The target was a GIY-YIG domain-containing protein from Candidatus Thermoplasmatota.

Target sequence: MVYNVYVIELDKEVLSSKKFREKNPHMDNRKACYYVGQTTHDPSTRFKQHKMGYKSNRFAKKYGLRLVPQIFTRFNPIAKRKQAEYIEWWIAEKLREKGHGVWSN

Starting nanobody, numbered sequentially rather than by an antibody scheme: EVQLQASGGGFVQPGGSLRLSCAASGYTKLLYNMGWFRQAPGKEREFVSAITDFDEVTTYYADSVKGRFTISRDNSKNTVYLQMNSLRAEDTATYYCAPVLGLTGGRFGGLYAYWGQGTQVTVSS

A model of the two together, with the target as the first chain:
């Protein structure tokens, strides 16, 4: 019923991926890279799911280093799916605006 | 790709009215939470008004415009409007629209990369 957004910092080796670079043509290569997602689980649980390969995103699985609670905690919990989709998108776009590389679905 | 077009600005005398429009095309996530900002030359950008749809549709106004401006949305046209009444010289600025998210203290942050060229409002005798 409730949704959570979350942000995972990615190892900079993610920049070796052409698909990642294509989604981030204007990033500052010196800045951190992130995965942004939403889930009906706890963010800690969802991060572990990614690392174990359960319904995982390949970048979060291969390159995920840690959650970054300071970016996302204030938005949770979220009552409606469309609100969670908006916040997920908003966070991803704001990080890109600041020069970060970002993957989100 | 979402594109924003603010329009409806112009020259008007003090006490007059204008109606601004902000049309979005493409993916509709932007229609949920939109805001108006304004910037006069040499000044920092200022929040004007927002309309959000988290639990319910809610409207917000900067103190300087409360009672004079009304924000609304027409989902059938993918458009957000700002009705500006009782205009004053201090309302002179370029007005921009952007997707917003609420911040601490009742203020709003915007995705400023989206807002385009804006629309000029000039209030003068």
């Amino acid at each position: 019923m409730v949704y959570n957004v979350y942000v995972i910092e990615l190892d900079k080796e993610v920049l070796s991926s052409k698909k990642f670079r294509e989604k981030n043509p204007h990033m500052d290569n010196r800045k951190a890279c992130y995965y942004v997602g939403q889930t009906t689980h706890d963010p800690s649980t969802r991060f572990k799911q990614h690392k174990m390969g359960y319904k995982s995103n390949r970048f979060a699985k291969k390159y995920g280093l840690r959650l970054v609670p300071q970016i996302f905690t204030r938005f949770n919990p979220i009552a409606k799916r469309k609100q969670a989709e908006y916040i997920e998108w908003w966070i991803a776009e704001k990080l890109r605006e600041k020069g970060h590389g970002v993957w989100s679905n | 790709e979402v594109q924003l077009q603010a329009s409806g600005g112009g020259f008007v005398q003090p006490g007059g009215s204008l109606r601004l429009s902000c049309a979005a095309s493409g993916y509709t996530k932007l229609l949920y939470n939109m805001g108006w900002f304004r910037q006069a030359p040499g000044k920092e950008r200022e929040f004007v008004s927002a309309i959000t749809d988290f639990d319910e549709v809610t409207t917000y106004y900067a103190d300087s415009v409360k009672g004079r401006f009304t924000i609304s949305r027409d989902n059938s046209k993918n458009t957000v409007y700002l009705q500006m009444n009782s205009l004053r010289a201090e309302d002179t600025a370029t007005y921009y629209c952007a997707p917003v998210l609420g911040l601490t203290g009742g203020r709003f942050g915007g995705l400023y990369a989206y807002w385009g060229q804006g629309t000029q409002v000039t209030v003068s005798s």

All structures and changes in binding described here were predicted, not measured.

## Mutant 1

K29->Q + L30->N + N33->R sent computed binding far down, so the starting design remained the incumbent. In CDR1, K29 and L30 had rested against the target's W89, and N33 against its Y86, with a backbone hydrogen bond. The mutant could not be placed reliably, perhaps because the polar newcomers suited this aromatic surface poorly.

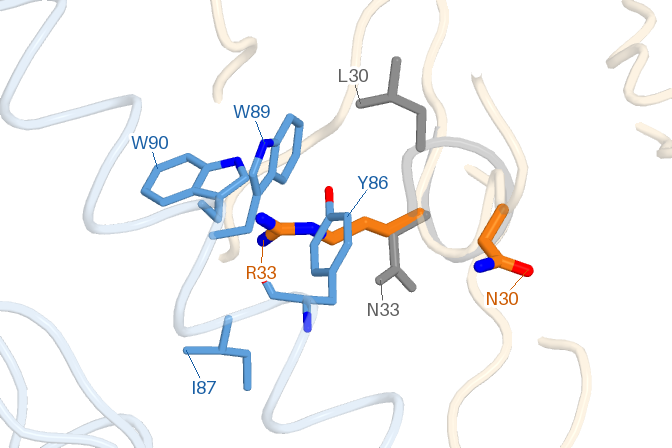
N33->R and L30->N overlaid on the incumbent's pose near target Y86, W89 and W90, with old side chains gray, new ones orange and target residues blue. In every panel, a dashed line is a polar contact in that particular model; the discussion ignores those that don't recur across predictions.

## Mutant 2

L101->V + Y112->S, both in CDR3, ranked lower than the incumbent. Valine still reached the target's F75 and W90, and serine hydrogen-bonded to its E97, replacing a backbone bond. Despite gains elsewhere, the binder's A113 lost its own backbone bond to E97, a possible cause of the decline.

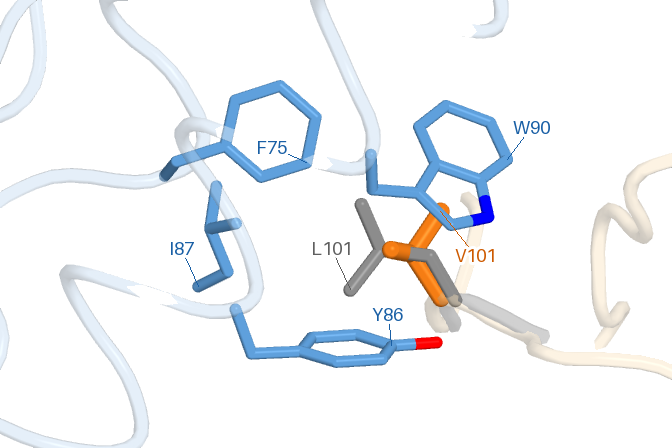
L101->V with target F75, Y86 and W90.

## Mutant 3

L30->F + Y32->R + G109->E was expected to enhance affinity and became the incumbent. In CDR1, F30 extended leucine's contact with the target's W89 to E85 and Y86, while R32 gave up tyrosine's packing and only grazed target K82. In CDR3, where glycine had contributed little, E109 lay against the target's W90 and formed a salt bridge with its K94. The broader ring and the charge pair both plausibly helped, though neither was tested alone.

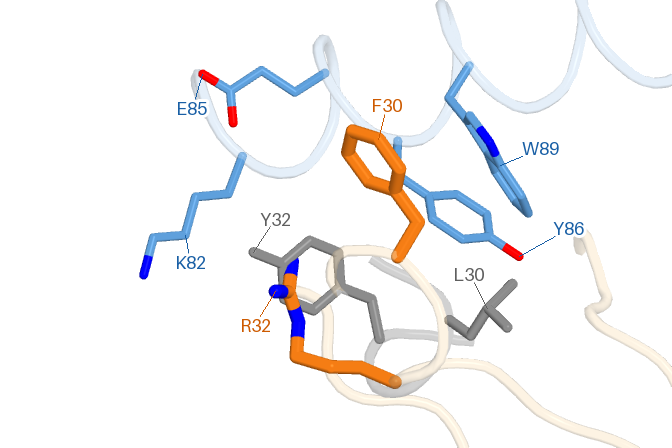
L30->F and Y32->R with target K82, E85, Y86 and W89.

## Mutant 4

D55->G + G110->Q + L111->V was expected to be a much weaker binder. In CDR3, L111 had spanned the target's W89, W90, E93 and K94, but the shorter valine held only W90. Q110 lacked glycine's backbone hydrogen bond to K94, and the binder's E109 switched its salt bridge from K94 to target R74. Position 55 in CDR2 was peripheral before and after, so the CDR3 losses seemed the likelier cause.

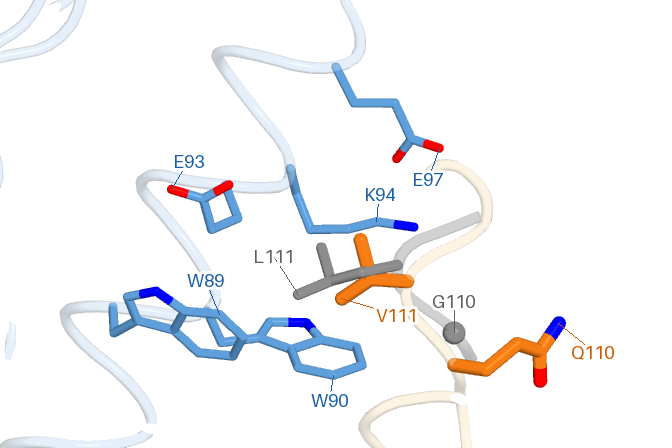
L111->V and G110->Q with target W89, W90, E93 and K94.

## Mutant 5

Computed binding fell steeply with F30->W + D55->T + G110->D. W30 kept the target's Y86 and W89 but lost E85, T55 stayed peripheral, and D110 retained the backbone bond to target K94. The binder's A113 no longer packed against target E97. These modest changes did not explain so large a drop.

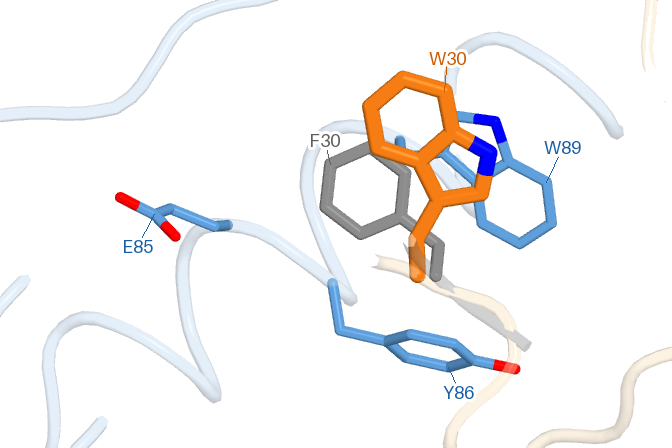
F30->W with target E85, Y86 and W89.

## Mutant 6

D55->Y + E109->Y was expected to reduce affinity. Y55 settled against the target's K80 and Q83, which aspartate had only brushed. Y109 kept target W90, but a neutral ring could not maintain the salt bridge to K94, and the binder's A113 lost its backbone bond to target E97. The added packing apparently did not make up for these polar contacts.

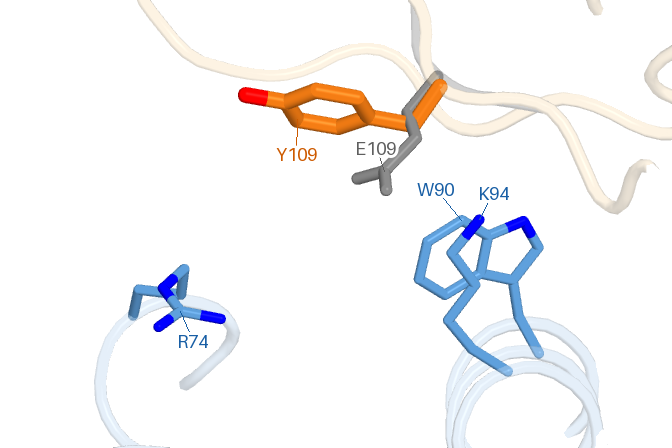
E109->Y with target R74, W90 and K94.

## Mutant 7

F54->Q + L111->H + Y114->D ranked far lower. In CDR2, Q54 largely surrendered phenylalanine's packing on the target's Q83 and Y86. H111 traded target W89 for E97 and a hydrogen bond to the K94 backbone. At the end of CDR3, Y114 had lain against W89 and E93 and hydrogen-bonded to the latter, whereas D114 made no lasting contact. Losing two rings and putting an acid near E93 probably both hurt.

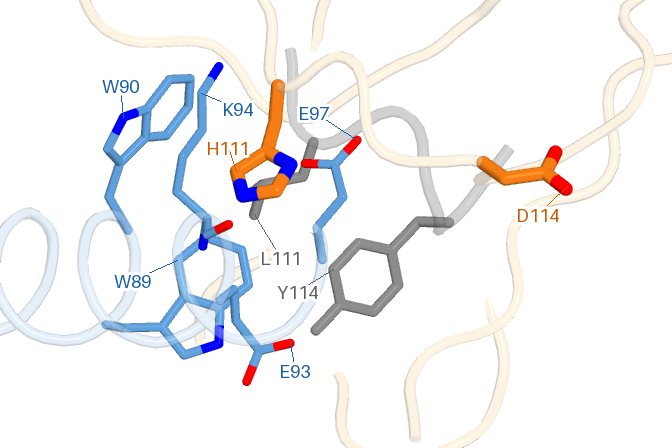
L111->H and Y114->D with target W89, W90, E93, K94 and E97.

## Mutant 8

With N33->S + P99->M + L101->T, computed binding went sharply down. The binder's N33 had packed against target Y86, P99 against W89, and L101 against F75, Y86 and W90. No dependable pose emerged. Removing proline's rigidity and bringing a hydroxyl into an aromatic patch were both possible causes.

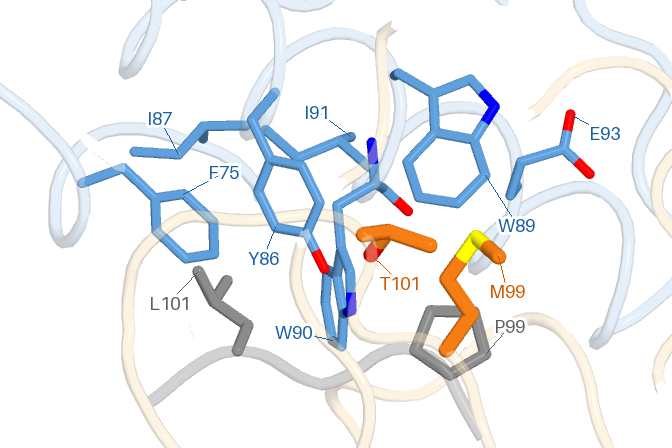
L101->T and P99->M overlaid on the incumbent's pose near target F75, Y86, W89 and W90.

## Mutant 9

G110->L + A113->P was expected to reduce affinity greatly. The original residues had made backbone hydrogen bonds to the target's K94 and E97, respectively, and the mutant's placement was uncertain. Proline has no amide hydrogen to donate to E97, and leucine may have disfavored a loop shape that glycine allowed.

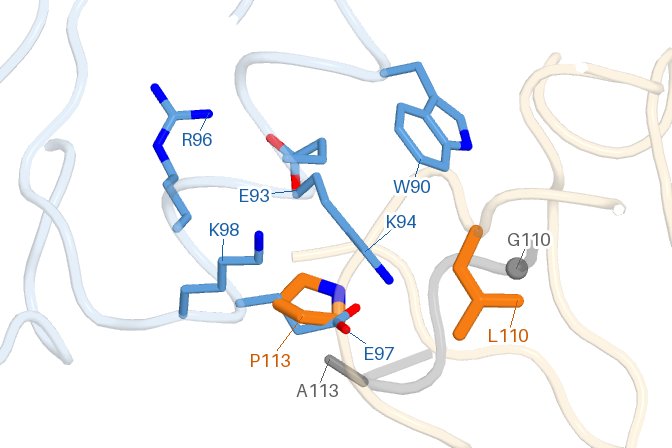
G110->L and A113->P overlaid on the incumbent's pose near target W90, K94 and E97.

## Mutant 10

D55->W + E109->I + Y114->S ranked far below the incumbent and gave no trustworthy pose. Isoleucine could not reproduce E109's salt bridge to the target's K94, and serine lacked the ring that Y114 had laid against its W89 and E93. The effect of a bulky tryptophan at peripheral position 55 was unclear.

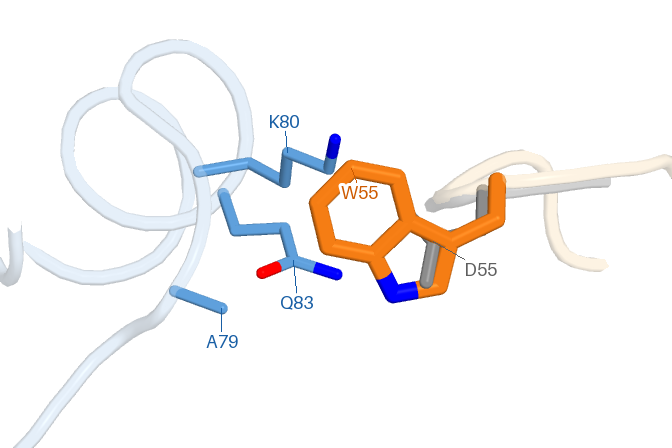
D55->W overlaid on the incumbent's pose near target A79, K80 and Q83.

## Mutant 11

F30->L + L31->G + P99->G was expected to be a far weaker binder. All three original residues had bordered the target's W89, L31 only lightly. No pose was convincing, but the glycines likely removed cover from that ring and loosened both CDR1 and CDR3. Leucine at 30 had been tolerated in the starting design.

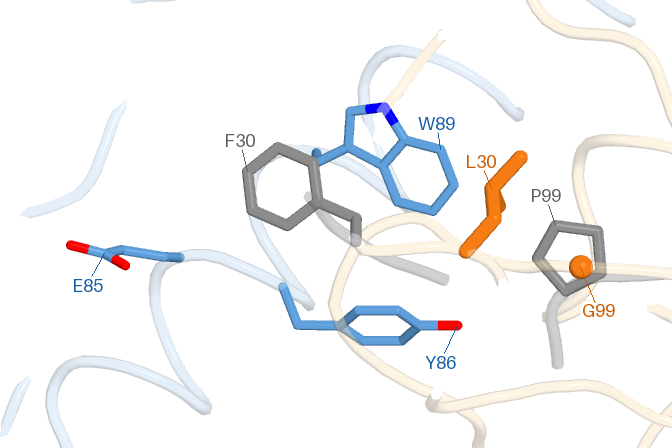
F30->L and P99->G overlaid on the incumbent's pose near target E85, Y86 and W89.

## Mutant 12

P99->D + E109->S + Y114->D brought a large fall in computed binding, with no reliable pose. Two residues that had packed against the target's W89 became acids, which would be costly to bury and might be repelled by its E93. Serine also removed the charge that had paired with target K94.

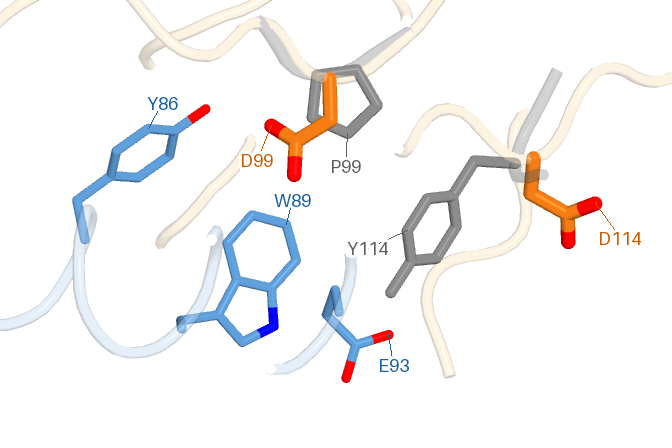
P99->D and Y114->D overlaid on the incumbent's pose near target Y86, W89 and E93.

## Mutant 13

L101->V + L111->G ranked much lower. V101 kept the target's F75 and W90 while losing Y86. G111 only skimmed W90 and E97, abandoning leucine's broad contact with the target helix. That missing side chain was the likelier problem, and new polar contacts from the binder's D55, P99 and E109 did not compensate.

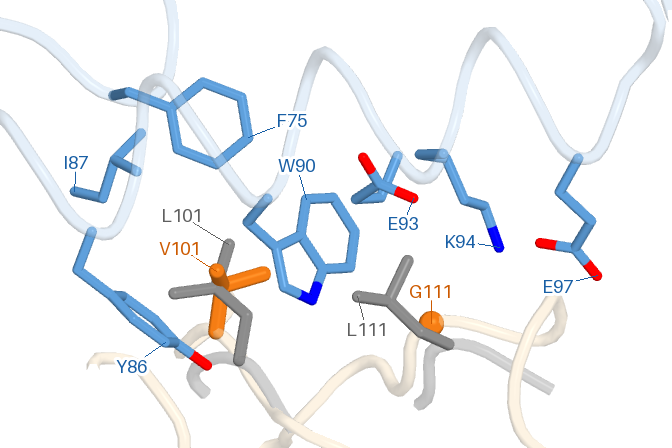
L101->V and L111->G with target F75, Y86, W90, E93 and K94.

## Mutant 14

Computed binding went up with N33->A + L101->V, making this the incumbent. A33 kept asparagine's packing on the target's Y86 and added a backbone hydrogen bond to it. V101 again held target F75 and W90 without Y86, and the binder's P99 gained a backbone bond to W90. Smaller side chains may have let the loops seat more closely. The result also suggested that valine's partners had caused the declines in mutants 2 and 13.

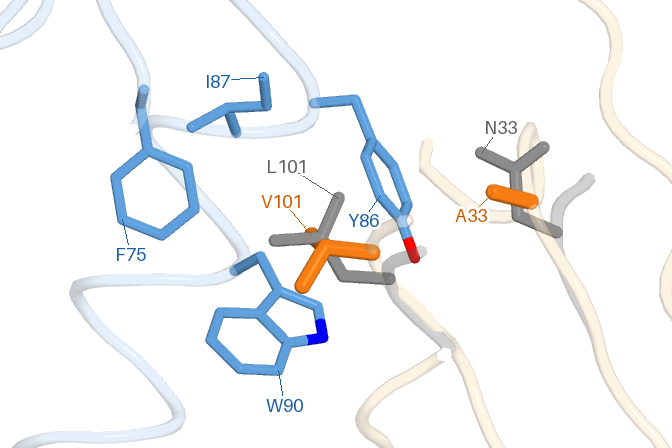
L101->V and N33->A with target F75, Y86 and W90.

## Mutant 15

V101->L + L111->F left computed binding about level, and the incumbent stayed. Leucine covered the same target residues as valine, F75 and W90. F111 kept W90, E93 and K94 but missed W89. The binder also lost backbone bonds from P99 and G110 and a salt bridge from E109 to target R74, so the contacts did not explain why the ranking held.

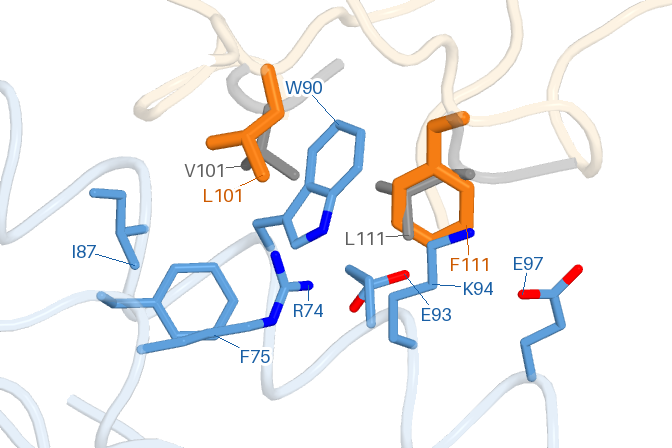
L111->F and V101->L with target F75, W90, E93 and K94.

## Mutant 16

V100->P + L103->N + L111->I, all in CDR3, was expected to be a stronger binder and took over as the incumbent. P100 preserved the backbone hydrogen bond to the target's Y86, and N103, like leucine, hardly reached its R74. I111 narrowed its packing to target W89 and W90. The binder's L31 gained contact with W89, while A33 lost its bond to Y86. The contacts offered no clear explanation, though a second proline may have stiffened the loop usefully.

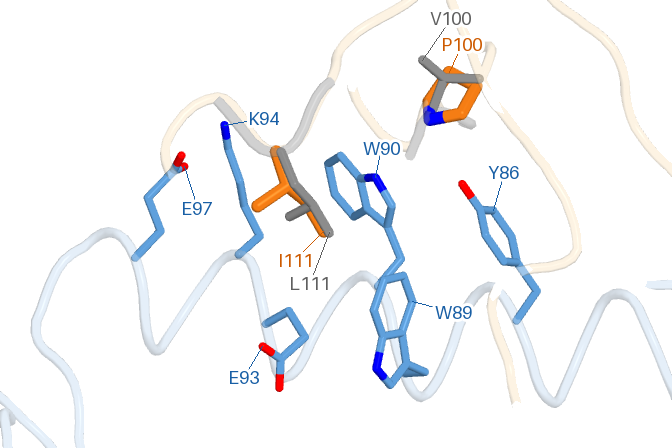
L111->I and V100->P with target Y86, W89 and W90.

## Mutant 17

I111->Y + Y114->D ranked lower. Y111 left the target's W89, packed against W90, K94 and E97, and hydrogen-bonded to E97. D114 again made no stable contact. The binder's E109 and G110 lost their polar links to K94, and Y112 its backbone bond to E97, suggesting that this stretch of CDR3 had been displaced.

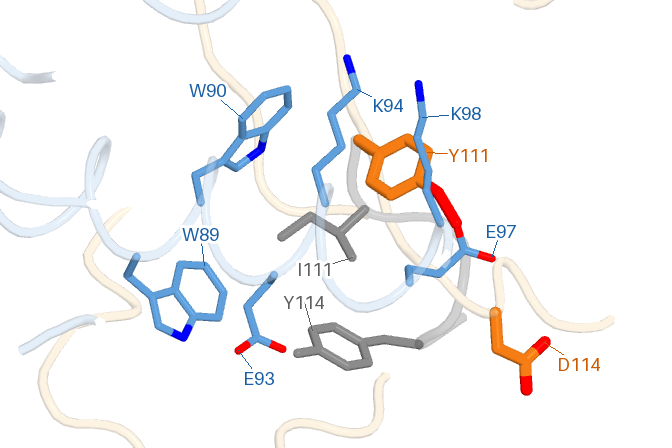
I111->Y and Y114->D with target W89, W90, E93, K94 and E97.

## Final design

Mutant 16 was the best overall, ranking far higher than the start with a confidently predicted interface. It carried L30->F + Y32->R + N33->A + V100->P + L101->V + L103->N + G109->E + L111->I.

Final sequence: EVQLQASGGGFVQPGGSLRLSCAASGYTKFLRAMGWFRQAPGKEREFVSAITDFDEVTTYYADSVKGRFTISRDNSKNTVYLQMNSLRAEDTATYYCAPPVGNTGGRFEGIYAYWGQGTQVTVSS

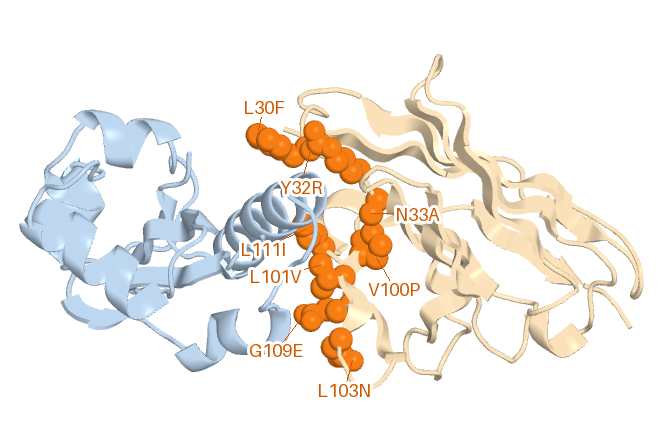
The final complex, with the target pale blue, the binder pale orange and the side chains changed from the start as orange spheres.

## What the predictions favored

The predictions favored nonpolar cover for the target's aromatic F75, Y86, W89 and W90. On the binder, that meant phenylalanine at 30 and 54, a small residue at 33, proline at 99 and 100, valine or leucine at 101, and isoleucine, leucine or phenylalanine at 111. Around this core they favored E109 paired with target K94 and R74, Y114 bridging W89 and E93, and backbone hydrogen bonds from G110 to K94 and from Y112 and A113 to E97.

Substitutions to avoid included a small or polar residue at 111, proline at 113, and any tested replacement of P99, G110, E109 or Y114. All were tried in combination, so their individual costs remained uncertain.